Student: The target is the type-1 glutamine amidotransferase domain of CTP synthase from Chlorobium phaeovibrioides: TIVVCGKYTEYPDAYKSILEAFIHAGASNDVKVHVRLIGAEAAENEAYDFARELEGVHGILVAPGFGDRGIEGKVAFIRYAREQGIPFFGICLGMQCASVEFARNVCNLAEANSTEFNKRARYPVIDLMEQQKKVKEKGGTMRLGSYPCIIKEGTKANEVYGKFLINERHRHRFEFNNAYRETFEEHGMVFSGTSPNGELVEIIEIKDHPWFVAVQFHPELKSRVQAVHPLFHGFVGAAKSYAAV

The starting design is a 72-residue minibinder: GERERRLEREIQRIADEFFDKALRRVLAYLRAMRRAGPEERARLEAEYERQRARLVDRYMAELEEAERRAAQ

In silico complex, binder last:
């Protein structure tokens, strides 16, 4: 059985869709998924013992959310997953926090942050620049038919999707800052998905990790009982493999 | 604190109940679809979607009530 962690109190609509996506992915992987809901704020407590609290956990998901509550806790969960080799799946805010974590702890950019949480961040790896314009041009609401993403060959995203062009739904204003793209690549980040013109990072992966994938879009919104979303299928599959070790 | 821990346990219980009920409906739907012809498939999908919608509505309502109780 697979245990996946997330945060509820800030993401009620996202949790519903995520729970349904795990039901679909459990069926497609022939496993029963157990979902543990853990508030990220708990990890900001000095006494939080990741090894004890996450005993028996086979995958960590950091869910979409709003506001700056629990951000440092989310970064801490991501660090634990990255360092321990636990399958990780980040969605929307989860990708942004994963980018912040990678910048700080792998690229040695201390105090890297999103300008959403620190407008004066020394290393603003997540920022409003071109993404804010594109969101306005496409409207502040959901796009009919979604937003295209080009997938790089030879990546985990390519493997699970089986395609080079996908369409996914977006609901965000802040984007990965391309000024840091080369630095991230030098340290092992893989930018496996981008907008068609290459300007927007949509999917990131860590090369030297069993399964670490984070996306700017919301794959949970497209998962259906008859068509499990490939990312959830792949994540649960990775968690199943982790449990077998 | 104690109030937050109680809310988290209640949220987990509500989520577990939803997951169990939704899983049973998914499995029943998939089982029925294996035997369904093209004409029956549309009806089964509509029925599944109605059942799913009711479960989702109940789940969301229980979460709102739990949050409301914790905030009193």
């Amino acid at each position: 059985t697979i245990v996946v962690c997330g945060k509820y109190t800030e993401y009620p609509d996202a949790y519903k869709s995520i729970l349904e996506a795990f039901i679909h992915a459990g069926a497609s992987n022939d496993v029963k998924v157990h979902v543990r809901l853990i508030g990220a704020e708990a990890a900001e407590n000095e006494a939080y013992d990741f090894a004890r609290e996450l005993e028996g956990v086979h995958g960590i998901l950091v869910a979409p959310g709003f506001g700056d509550r629990g951000i440092e806790g989310k970064v801490a969960f991501i660090r634990y997953a990255r360092e321990q080799g636990i399958p990780f799946f980040g969605i929307c805010l989860g990708m942004q926090c994963a980018s912040v974590e990678f910048a700080r702890n792998v690229c040695n950019l201390a105090e890297a942050n999103s300008t959403e949480f620190n407008k004066r961040a020394r290393y603003p790896v997540i920022d409003l620049m071109e993404q804010q314009k594109k969101v306005k041009e496409k409207g502040g609401t959901m796009r009919l038919g979604s937003y295209p993403c080009i997938i790089k060959e030879g990546t985990k995203a390519n493997e699970v999707y089986g395609k080079f062009l996908i369409n996914e739904r977006h609901r965000h204003r802040f984007e990965f800052n391309n000024a840091y793209r080369e630095t991230f690549e030098e340290h092992g980040m893989v930018f496996s998905g981008t907008s068609p013109n290459g300007e927007l990072v949509e999917i990131i992966e860590i090369k030297d990790h069993p399964w670490f994938v984070a996306v700017q879009f919301h794959p949970e919104l497209k998962s259906r009982v008859q068509a499990v979303h490939p990312l959830f299928h792949g994540f649960v599959g990775a968690a199943k493999s982790y449990a077998a070790v | 604190g104690e109030r937050e821990r109680r809310l988290e346990r209640e949220i987990q219980r509500i989520a577990d109940e939803f997951f169990d009920k939704a899983l049973r409906r998914v499995l029943a739907y998939l089982r029925a679809m294996r035997r369904a012809g093209p004409e029956e498939r549309a009806r089964l999908e509509a029925e599944y979607e109605r059942q799913r919608a009711r479960l989702v509505d109940r789940y969301m309502a229980e979460l709102e009530e739990a949050e409301r109780r914790a905030a009193q």

How does it sit?

Tutor: Every structure and outcome here is predicted rather than measured. Two binder helices lie against the target. On the first, Q12 hydrogen-bonds to the backbone of a target strand, while F19, L23 and V26 gather around target I23. On the second, R52 forms a salt bridge with target E20, and Y48 rests on V225 in a target loop.

Student: With that as the parent sequence, what does L63M do?

Tutor: Predicted binding is about the same. Methionine gives up the second-helix leucine's contact with target Y8, while binder Y29 gains a hydrogen bond to target Q226. The parent sequence stays, as it does unless a step improves on it.

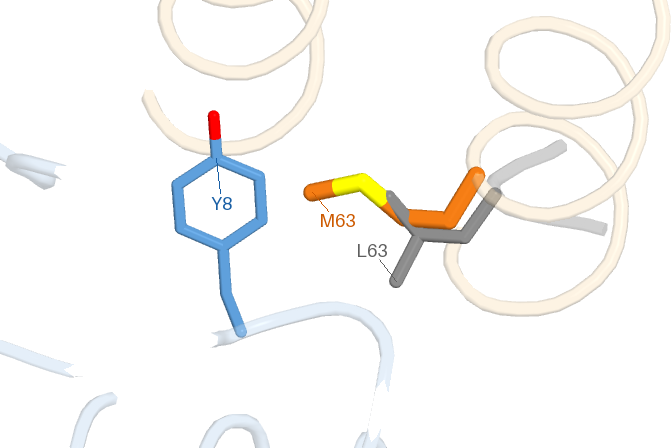
L63M beside target Y8, with the old side chain gray, the new one orange and target residues blue. Dashes in these pictures mark polar contacts in a single prediction; the discussion ignores those that don't recur across predictions.

Student: What about Y48M?

Tutor: It weakens predicted binding. Tyrosine lies against target V225, whereas methionine finds no lasting partner, so the broad ring may cover this loop better than a flexible chain.

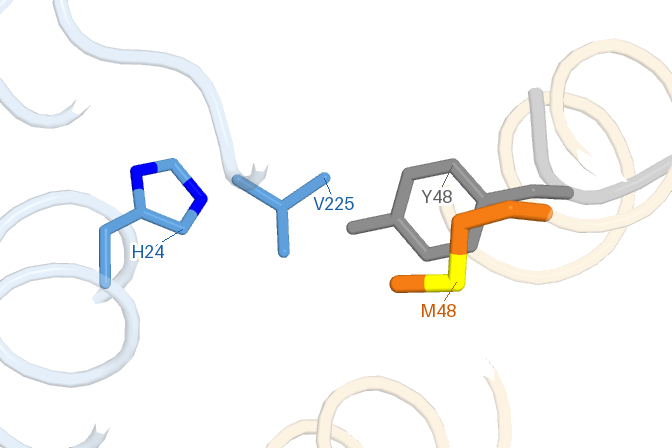
Y48M with target H24 and V225.

Student: And Q12F?

Tutor: Predicted binding holds level. Glutamine's hydrogen bonds to the backbone of target V35 and L37 give way to ring contacts with target Y8, L37 and I38. Nonpolar packing may compensate for the lost bonds.

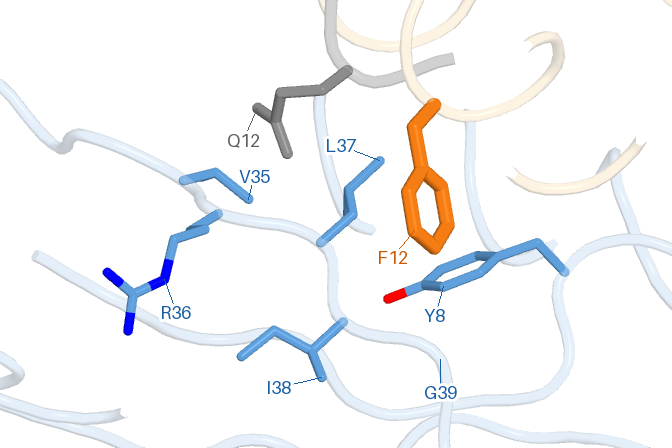
Q12F among target Y8, V35, L37 and I38.

Student: What happens with Q12E+F19M+V56T?

Tutor: Predicted binding is weaker. The original residues meet target V35, I23 and K16, respectively, among others. The variant cannot be placed reliably on the target, so contacts cannot tell us which change is responsible.

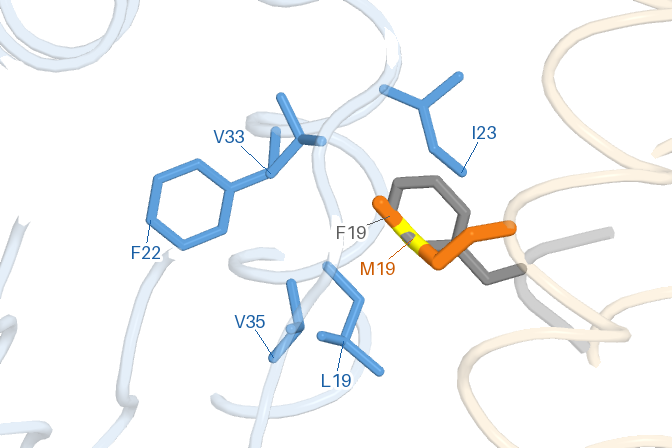
F19M, one of this step's changes, with target F22, I23 and V35.

Student: How does R52G fare?

Tutor: Predicted binding is far weaker, and the binder's position becomes uncertain. Glycine has no side chain to pair with target E20 and also tends to destabilize helices. Either effect could contribute.

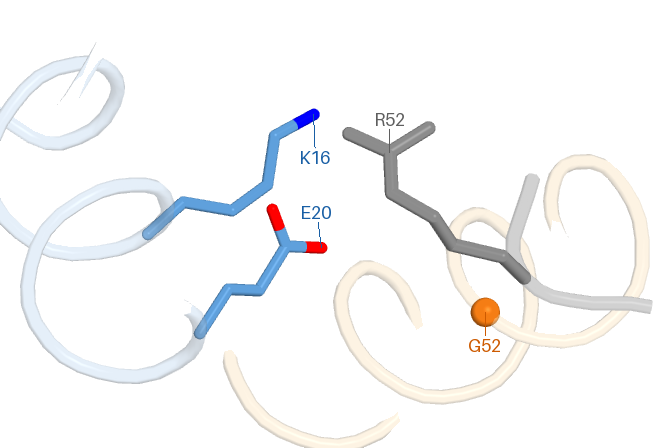
R52G with target K16 and E20.

Student: What does V26F do?

Tutor: It leaves predicted binding much as it is. The first-helix ring keeps valine's contacts with target I23 and V225 and adds H24 and A27. Binder L30 loses target V225, however, perhaps offsetting the gain.

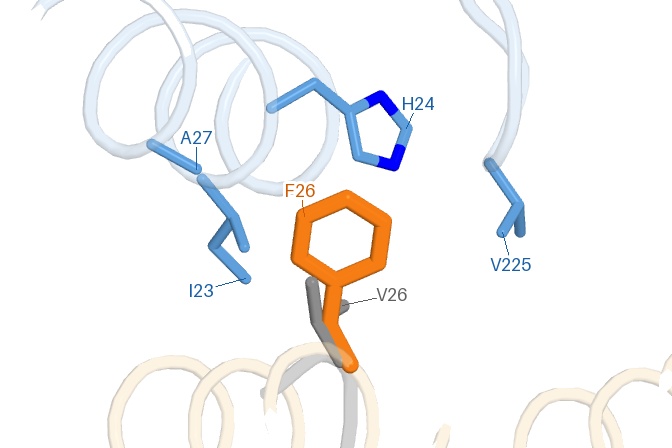
V26F with target I23, H24, A27 and V225.

Student: And combined, as V26F+E45T+L63I?

Tutor: Again, predicted binding hardly moves. F26 makes the same additional contacts, threonine at 45 only grazes target Q226, as glutamate does, and I63 loses leucine's contact with target Y8.

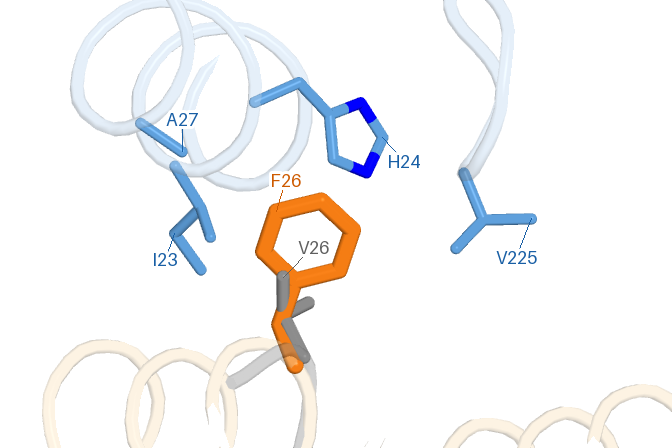
V26F within the combination, near target I23, H24, A27 and V225.

Student: What about F19M alone?

Tutor: Predicted binding is stronger, and this becomes the parent sequence. Methionine keeps target I23 and V35, exchanging F22 and V33 for target L19. Nearby, binder D20 gains a salt bridge to target K32, which binder L23 now touches too. An aliphatic chain may fit between the target's helix and strand more easily than a rigid ring. The earlier setback with Q12E+F19M+V56T therefore probably involves the other changes.

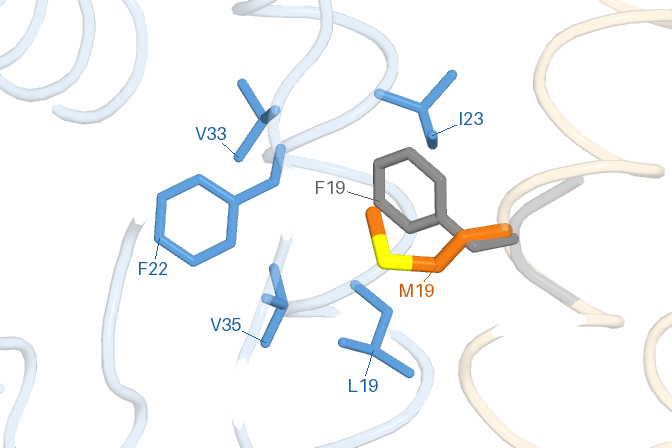
F19M among target L19, F22, I23, V33 and V35.

Student: How does I11K compare?

Tutor: Predicted binding is probably weaker. Lysine still touches target Y8 from the first helix, but its charge may suit that spot less than nonpolar isoleucine does. Binder M19 also loses target V35.

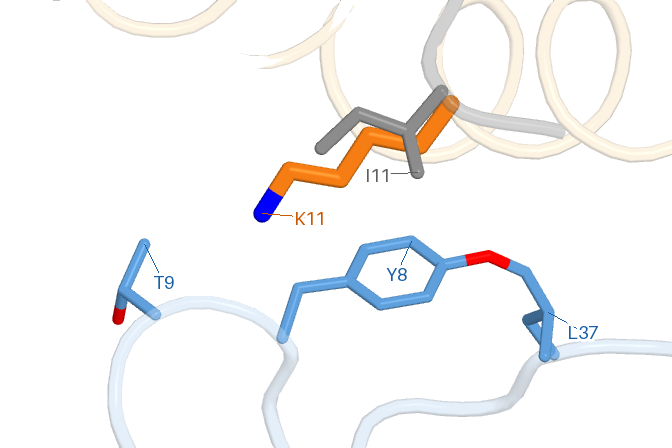
I11K with target Y8, T9 and L37.

Student: What comes of Q12Y+R52K+Y59Q?

Tutor: This step weakens predicted binding. Y12 lies against target V35 and R36 without glutamine's backbone hydrogen bonds. K52 retains the salt bridge to target E20, and Q59 trades tyrosine's packing against target K16 and L19 for a hydrogen bond to target Y15. No single change can take the blame.

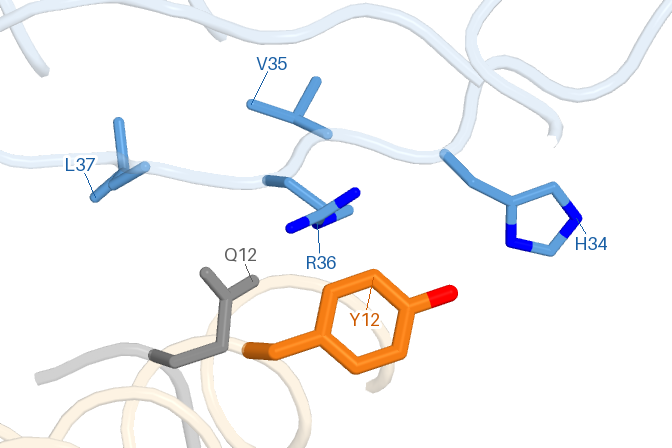
Q12Y beside target H34, V35, R36 and L37.

Student: And E45Y?

Tutor: There is little difference in predicted binding. On the second helix, a hydrogen bond to target Q226 becomes a packing contact, while binder Y29 picks up a hydrogen bond to that residue.

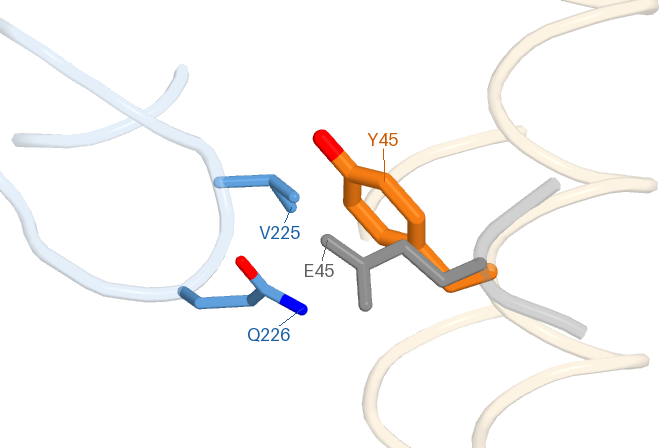
E45Y with target V225 and Q226.

Student: What about E45N?

Tutor: Predicted binding is similar here too. The shorter asparagine scarcely reaches target Q226, and binder Y29 again bonds to it. Glutamate's own hydrogen bond seems dispensable.

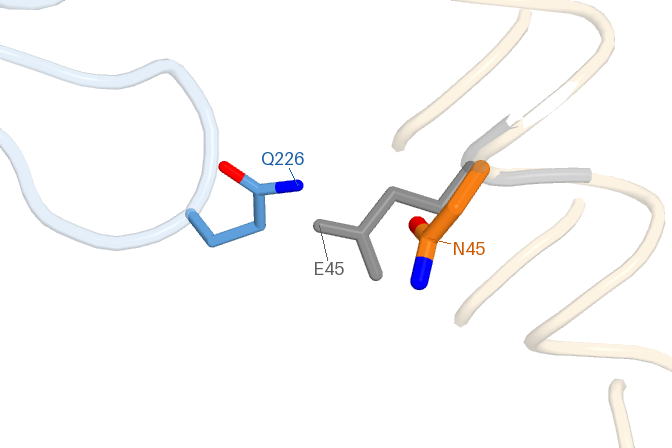
E45N beside target Q226.

Student: What does L23W do?

Tutor: It strengthens predicted binding and joins F19M in the parent sequence. Leucine touches target I23 and K32; tryptophan keeps both and extends to G26, A27 and V31. Glycine and alanine leave room on a helix surface, which the large, flat indole plausibly fills.

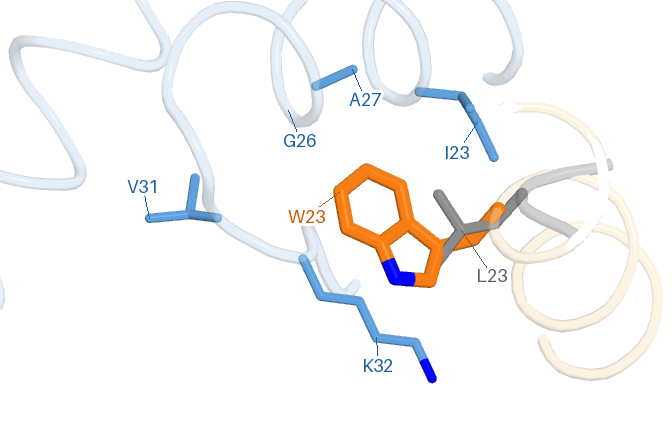
L23W with target I23, G26, A27, V31 and K32.

Student: How about E8L+Y29F+E67Q?

Tutor: Predicted binding comes out stronger, and all three enter the parent sequence. Where glutamate only brushes target G39, binder L8 nestles against target Y8 and L37. F29 keeps target V225 and adds Q226, while Q67 touches target T9 as glutamate does. Added nonpolar contact may help, but this step cannot separate the contributions.

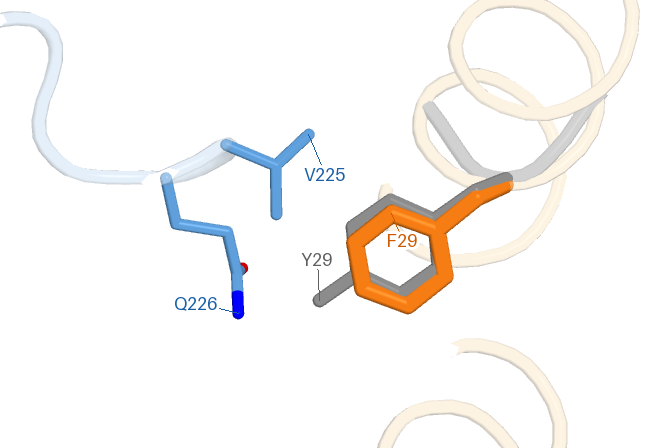
Y29F with target V225 and Q226.

Student: And Q12E+W23H+F29Y?

Tutor: The result is weaker predicted binding. E12 keeps the backbone hydrogen bond to target L37 but loses the one to V35, perhaps because charged glutamate cannot donate as glutamine can. H23 retains only target K32 from tryptophan's patch, and Y29 loses target Q226. Any of these losses could matter.

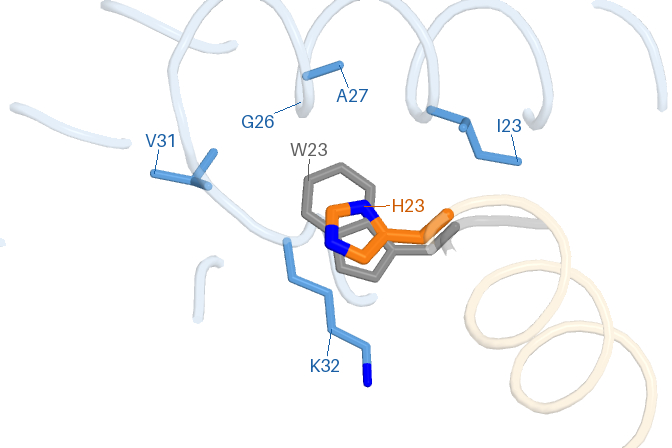
W23H with target I23, G26, A27, V31 and K32.

Student: What happens with M19L?

Tutor: Predicted binding is essentially unchanged. The binder's leucine meets target L19, I23 and V35 just as methionine does, supporting the idea that this site suits a medium-sized aliphatic chain. Methionine stays.

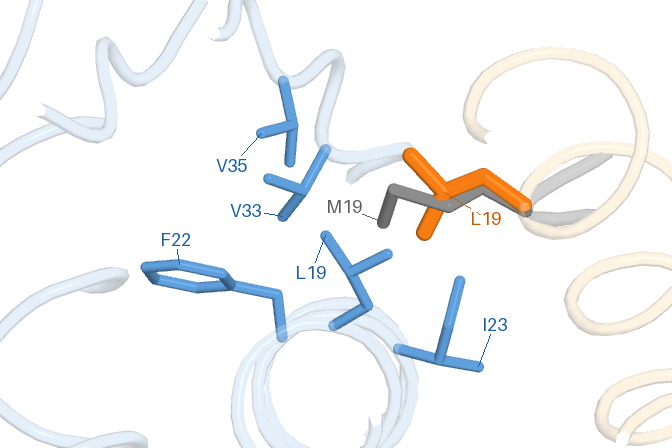
Binder M19L among target L19, I23 and V35.

Student: And L8A?

Tutor: Predicted binding stays about level, although alanine loses target L37 and only skims target Y8. So leucine's packing alone probably does not explain the gain from E8L+Y29F+E67Q, though a new hydrogen bond from binder Q67 to the backbone of target T9 may compensate here.

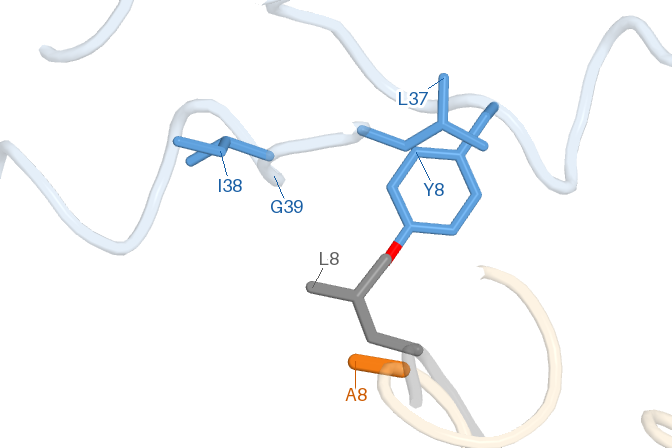
Binder L8A with target Y8, L37, I38 and G39.

Student: What does R52K do alone?

Tutor: Predicted binding weakens. Arginine lies against target E20 and forms a salt bridge, whereas lysine here hardly reaches it. Lysine does make that bridge in Q12Y+R52K+Y59Q, so pairing is possible, but arginine's longer reach and broad charged tip may make it more dependable.

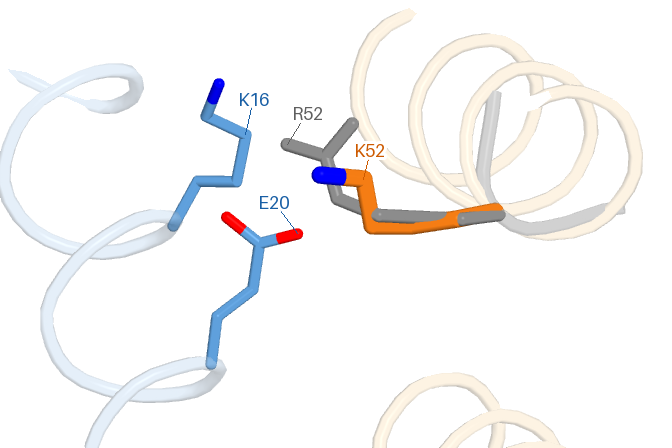
R52K with target K16 and E20.

Student: Which design is best overall?

Tutor: The one carrying E8L+F19M+L23W+Y29F+E67Q, whose predicted binding is far stronger than the starting design's: GERERRLLREIQRIADEFMDKAWRRVLAFLRAMRRAGPEERARLEAEYERQRARLVDRYMAELEEAQRRAAQ

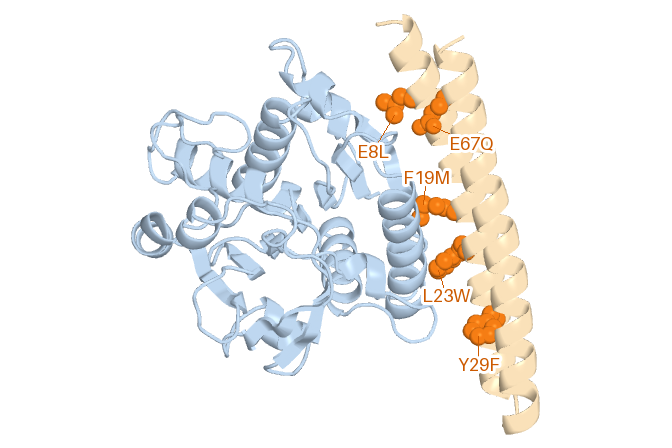
The final complex, with the target pale blue, the binder pale orange and side chains that differ from the start as orange spheres.

Student: What does this target want from a binder?

Tutor: On the binder's first helix, the predictions favor methionine or leucine at 19, against target L19, I23 and V35, and tryptophan at 23, across target G26 and A27. On the second, they favor arginine at 52 for target E20 and tyrosine at 48 for target V225. Binder L8, F29 and Q67 are favored as a group, though alanine also serves at 8. Glutamine at 12 bonds to the target's strand, but phenylalanine does about as well in the starting design, and binder positions 26, 45 and 63 tolerate the changes tried.

The predictions argue against glycine or even lysine at 52, methionine at 48 and probably lysine at 11. They also suggest that neither preserving a charge nor adding contacts is enough by itself: the side chain's shape has to suit its patch of the target.